Student: The target is a TonB family protein from Erwinia aphidicola: MLCFVILLIFSSSSIAQTNTITYPPRAERLRITGYVEMTYDIDKSGKVDSLIITDSYPHGVFEAAVKKSAKNWVFEPDNPRRVTKQRVFFK

The starting nanobody, numbered sequentially like the target, is: QVQLQESGGGLVQSGGSLRLSCAASRNIISSFNFGWYRQAPGNQRELVASILSGGSTNYVDSVKGRFTISRDIAENTVYLQMNSLNPEDTAVYYCKGFIWRLNDDEDYWGKGTQVTVSS

All structures, and all verdicts on binding, are computed rather than measured.

The first candidate is L52->K, in the binder's CDR2, where leucine packs against target D55, S56 and H59. Does predicted binding rise?

Tutor: No, it falls, and no reliable pose emerges. Lysine could pair with D55, but alone it may be a poor substitute for leucine's packing.

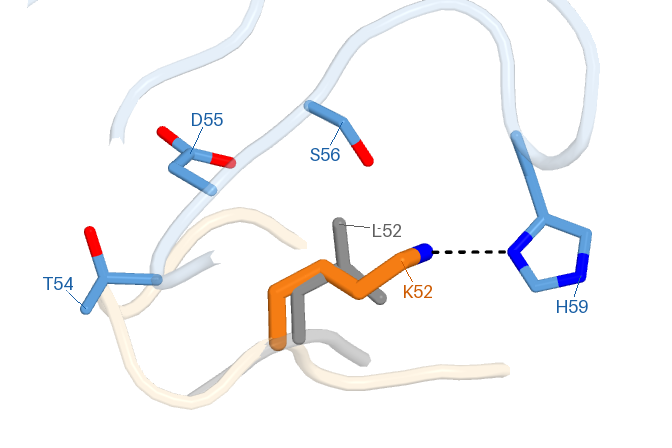
L52->K beside target D55, S56 and H59, with the old side chain gray, the new one orange and target residues blue. Each close-up shows one of several predicted models, with close polar atoms joined by dashes; the text goes by what most predictions agree on, which may be fewer bonds.

Student: In CDR3, L102 packs against target V48, L51, A70 and K71, and shares a backbone hydrogen bond with L51. Does L102->I outperform the starting design?

Tutor: No, it is predicted to underperform, with uncertain placement. Isoleucine is equally hydrophobic, but branching nearer the backbone may fit this patch poorly.

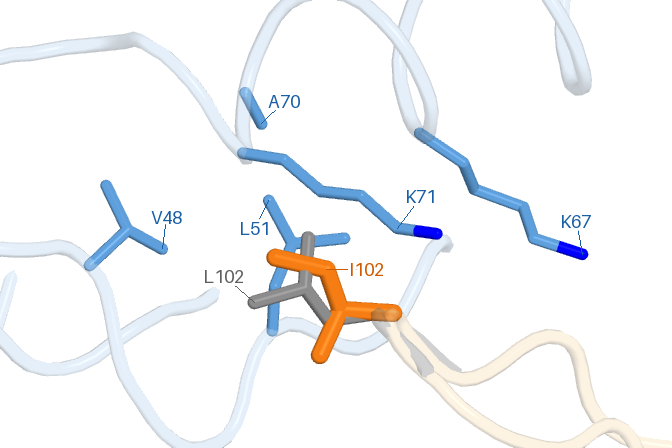
L102->I among target V48, L51, K67, A70 and K71.

Student: Binder N33, in CDR1, grazes target I53; G54 shares a backbone hydrogen bond with target T54; and binder S56 hydrogen-bonds to target D55 and H59. Is N33->S/G54->D/S56->G favourable?

Tutor: Unfavourable, as modelled, and the pose is unresolved. Aspartate brings negative charge near target D55 and glycine removes a hydroxyl, but neither can be singled out.

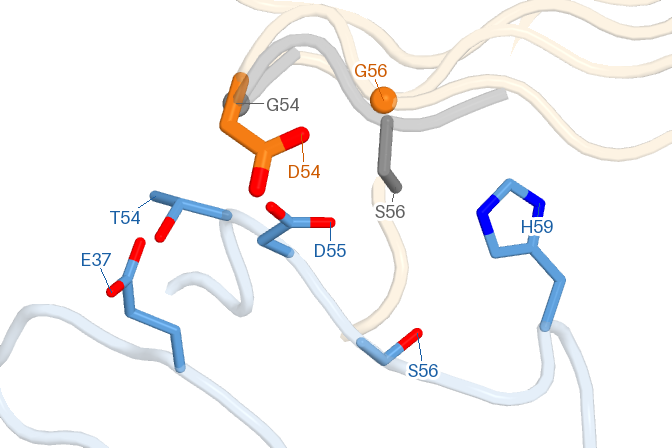
S56->G/G54->D laid onto the earlier pose, near target T54, D55 and H59.

Student: CDR3's D105 forms a salt bridge with target K67. How would D105->L fare?

Tutor: Likely worse, with no convincing pose. Leucine cannot pair with lysine's charge, which suggests the bridge matters.

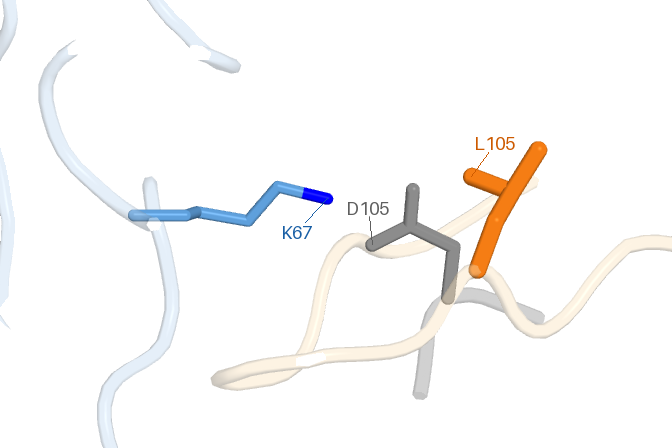
D105->L laid onto the earlier pose, opposite target K67.

Student: Binder S53 hydrogen-bonds to the backbone of target T54. Does binding rise after S53->I?

Tutor: Yes, the predicted gain is large, and this becomes the current lead. Isoleucine shares a backbone hydrogen bond with T54 and also packs against it, probably adding nonpolar cover to that strand pairing.

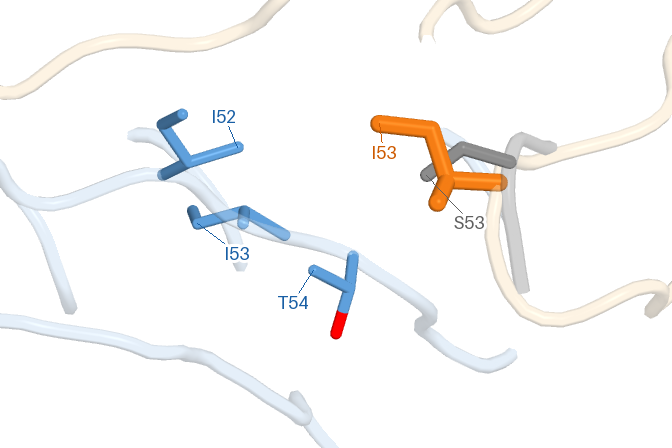
S53->I beside target I52, I53 and T54.

Student: Binder N33 only brushes target I53 and T54. Does N33->G outperform the current lead?

Tutor: No, it underperforms badly in the prediction. Glycine makes no lasting contact, while binder L102 gains packing on target K67. The contacts don't explain the drop; perhaps glycine loosens CDR1.

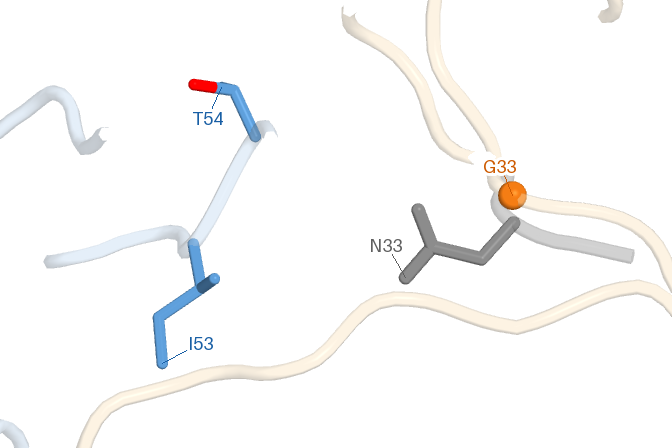
N33->G near target I53 and T54.

Student: Binder L52 packs against target D55, S56 and H59, binder S56 hydrogen-bonds to D55 and H59, and CDR3's F98 has no steady contact. Is L52->K/S56->A/F98->W favourable?

Tutor: Strongly unfavourable, by prediction. K52 forms a salt bridge with D55 and a hydrogen bond to target S56's backbone, while A56 hardly reaches D55. Binder W98, L47 and W100 pack on H59. However, binder S50 loses its bond to H59, and binder I53 and G54 lose their backbone bonds to target T54, which may outweigh the gains.

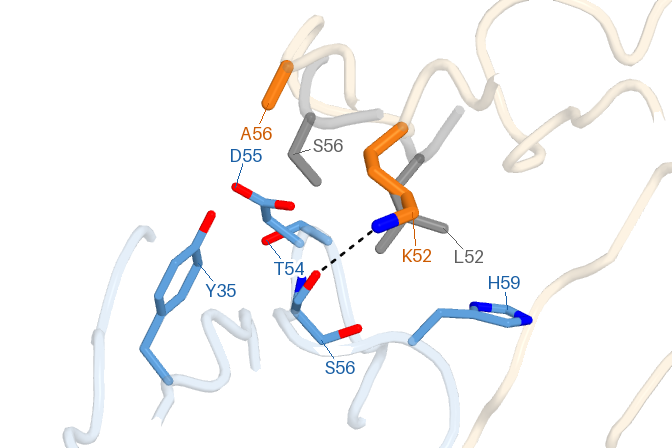
L52->K/S56->A near target D55, S56 and H59.

Student: In CDR3, I99 packs on target I52, R101 skims target L51, I52 and K67, and D105 pairs with K67. How would I99->L/R101->Q/D105->N fare?

Tutor: Likely far worse than the current lead. L99 still packs on I52, Q101 makes a backbone hydrogen bond to K67, and N105 hydrogen-bonds to it too. Losing the charge pair is a plausible cause, consistent with D105->L, but it isn't isolated here.

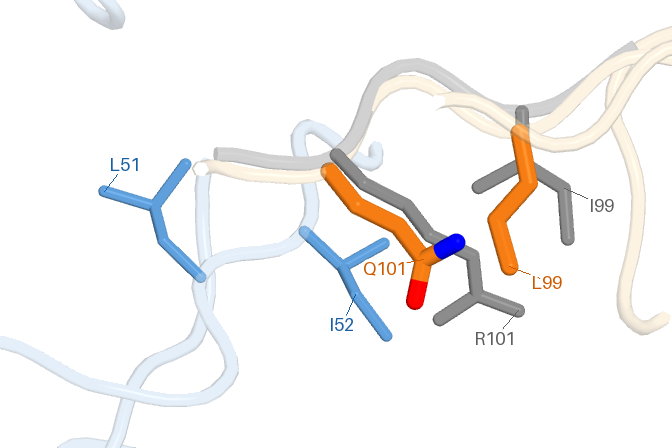
R101->Q/I99->L beside target L51 and I52.

Student: Binder L52 rests against target D55, S56 and H59, while binder I53 and G54 bond to target T54's backbone, with I53 also packing there. Does binding rise after L52->I/I53->L/G54->H?

Tutor: No, predicted binding falls sharply, with no trustworthy pose. Reshaping three consecutive residues may disturb the strand pairing.

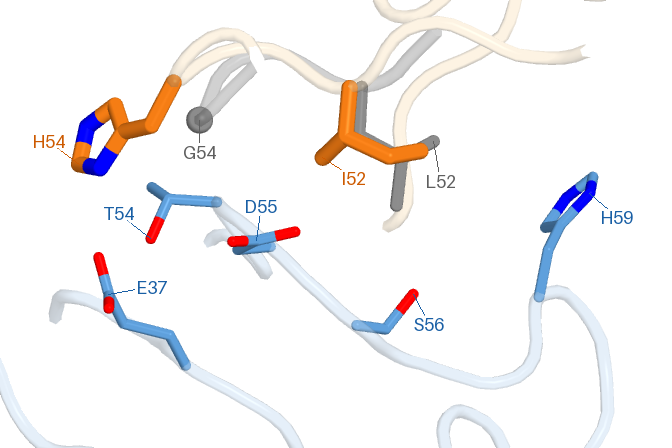
L52->I/G54->H near target T54, D55 and H59.

Student: In CDR2, S50 hydrogen-bonds to target H59, I51 has no steady contact, and T57 grazes H59. Does S50->D/I51->Y/T57->A outperform the current lead?

Tutor: No, it is computed to underperform by a wide margin. D50 keeps the bond, and neither Y51 nor A57 holds a contact. The interface offers little explanation; bulky tyrosine might strain the nanobody's own fold.

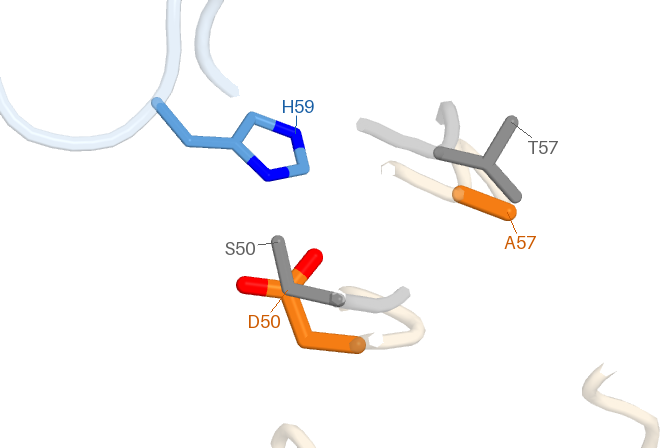
S50->D/T57->A near target H59.

Student: Binder L52 packs on target D55, S56 and H59, G54 bonds to target T54's backbone, and F98 lacks a steady partner. Is L52->K/G54->A/F98->W favourable?

Tutor: Favourable, in the prediction, and these mutations join S53->I in the current lead. K52 packs on D55 without a salt bridge. A54 keeps the backbone bond and adds packing on T54. Binder W98, L47 and W100 pack on H59, which loses its hydrogen bonds to binder S50 and S56, and binder N58 shifts from H59 to target Y57.

The earlier L52->K/S56->A/F98->W candidate also enclosed H59 but lost the T54 bonds. Adding alanine at 54, keeping serine at 56, or both may let the binder hold the two sites together.

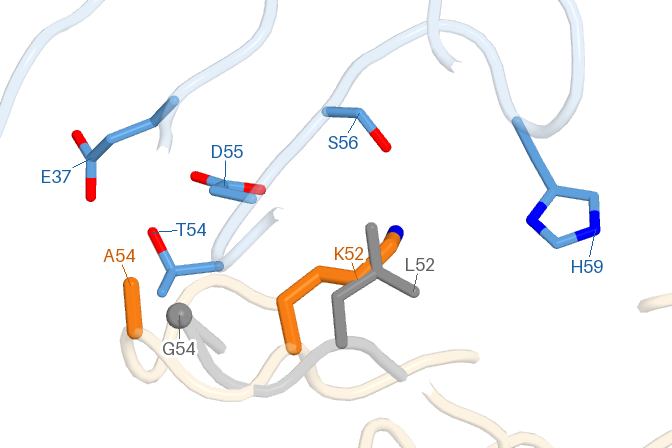
L52->K/G54->A beside target T54, D55 and H59.

Student: Binder N33 brushes target I53 and T54, and N103 brushes target K71. L102 packs on target L51, K67 and K71 and bonds to L51's backbone. How would N33->S/L102->G/N103->Q fare?

Tutor: Likely much worse, and it cannot be placed confidently. Removing leucine's side chain is the obvious suspect, although replacing N33 has also scored poorly on its own.

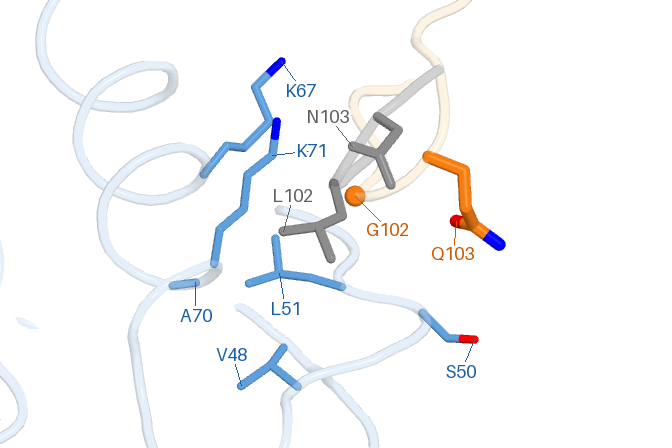
L102->G/N103->Q near target L51, K67 and K71.

Student: Binder I53 packs on target T54 and bonds to its backbone. Does binding rise after I53->V?

Tutor: No, it is predicted to fall steeply. Valine keeps both contacts, while binder R101 loses a backbone hydrogen bond to target K67. Isoleucine's extra carbon may improve the fit, but the contacts hardly explain so large a drop.

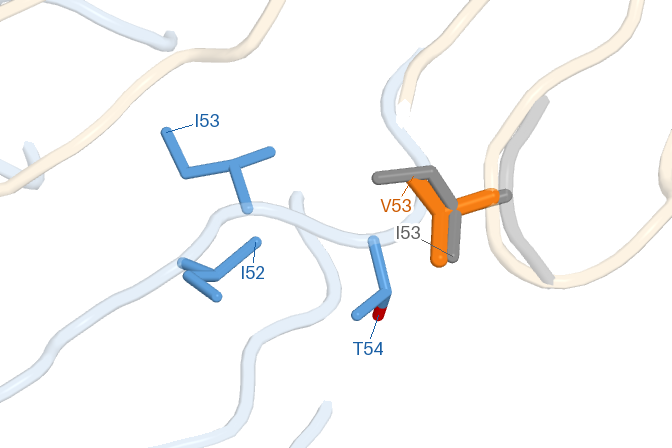
I53->V beside target I52, I53 and T54.

Student: Binder A54 packs on and bonds to target T54. W100 bonds to target I53's backbone and packs on I53, H59 and E63, and D105 pairs with target K67. Does A54->D/W100->V/D105->Y outperform the current lead?

Tutor: No, it is expected to underperform severely, and no dependable pose appears. Any of the three could contribute: added charge by T54, a lost tryptophan ring, or a lost charge pair.

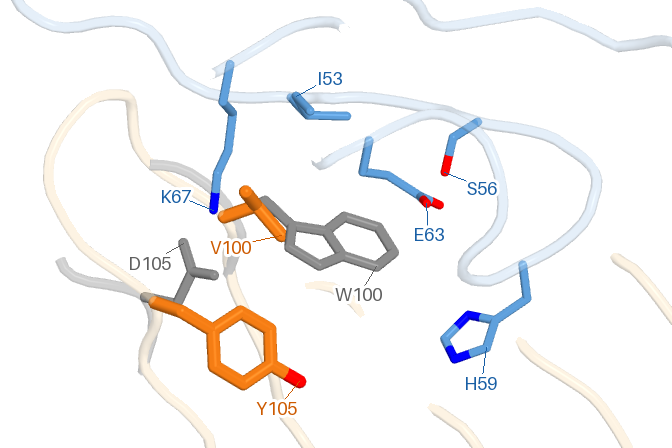
W100->V/D105->Y laid onto the earlier pose, near target I53, H59, E63 and K67.

Student: Binder R101 makes a backbone hydrogen bond to target K67. Is R101->K favourable?

Tutor: It looks neutral in the prediction, so the current lead stays. Lysine only skims target L51, I52 and K67, suggesting that the bond is dispensable and either long, positive side chain serves.

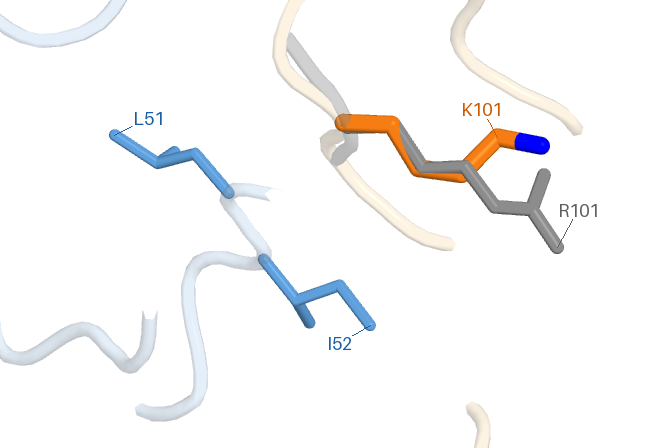
R101->K near target L51 and I52.

Student: Binder S56 hydrogen-bonds to target D55, N58 packs on target Y57, and I99 on target I52. How would S56->R/N58->D/I99->V fare?

Tutor: Likely on par with the current lead, which is kept. R56 forms a salt bridge with D55, packs on D55 and Y57, and hydrogen-bonds to target Y35 and target S56's backbone. D58 still packs on Y57, but V99 scarcely reaches I52. Gains and losses may cancel.

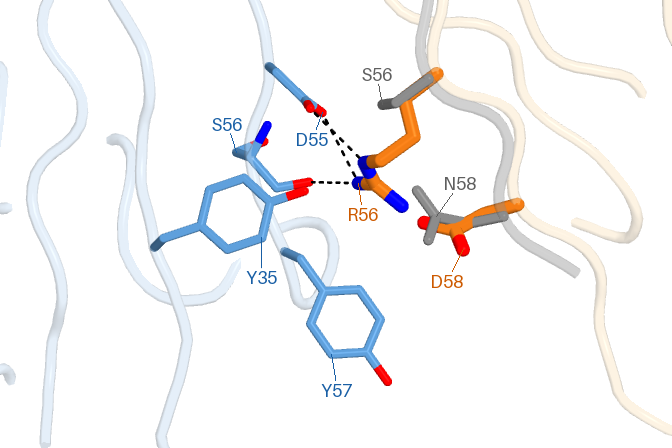
S56->R/N58->D among target Y35, D55, S56 and Y57.

Student: Which design is best overall?

Tutor: The one carrying L52->K/S53->I/G54->A/F98->W, predicted to bind far better than the start, with a confidently modelled interface: QVQLQESGGGLVQSGGSLRLSCAASRNIISSFNFGWYRQAPGNQRELVASIKIAGSTNYVDSVKGRFTISRDIAENTVYLQMNSLNPEDTAVYYCKGWIWRLNDDEDYWGKGTQVTVSS

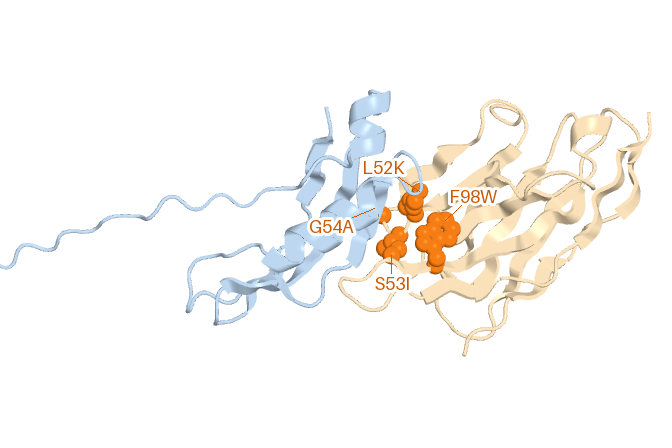
The final complex, with the target pale blue, the binder pale orange and side chains that differ from the start as orange spheres.

Student: What does this target want from a binder?

Tutor: The predictions favour backbone pairing along the target strand around L51 to T54, covered by well-fitted nonpolar side chains. In CDR2, that means isoleucine at 53 against target T54 and a small residue at 54. In CDR3, it means tryptophan at 100 against target I53, H59 and E63, leucine at 102 against target L51, K67 and K71, and aspartate at 105 opposite K67.

Binder K52 by target D55 and W98 on target H59 are favoured only in combination, alongside A54 and a hydrogen-bonding residue at 56. Binder position 101 accepts arginine or lysine.

The predictions discourage removing the charge at 105, replacing binder N33, and trading the T54 backbone bonds for contacts elsewhere. Even the conservative binder mutations I53->V and L102->I are disfavoured, so side-chain shape appears to matter alongside hydrophobicity.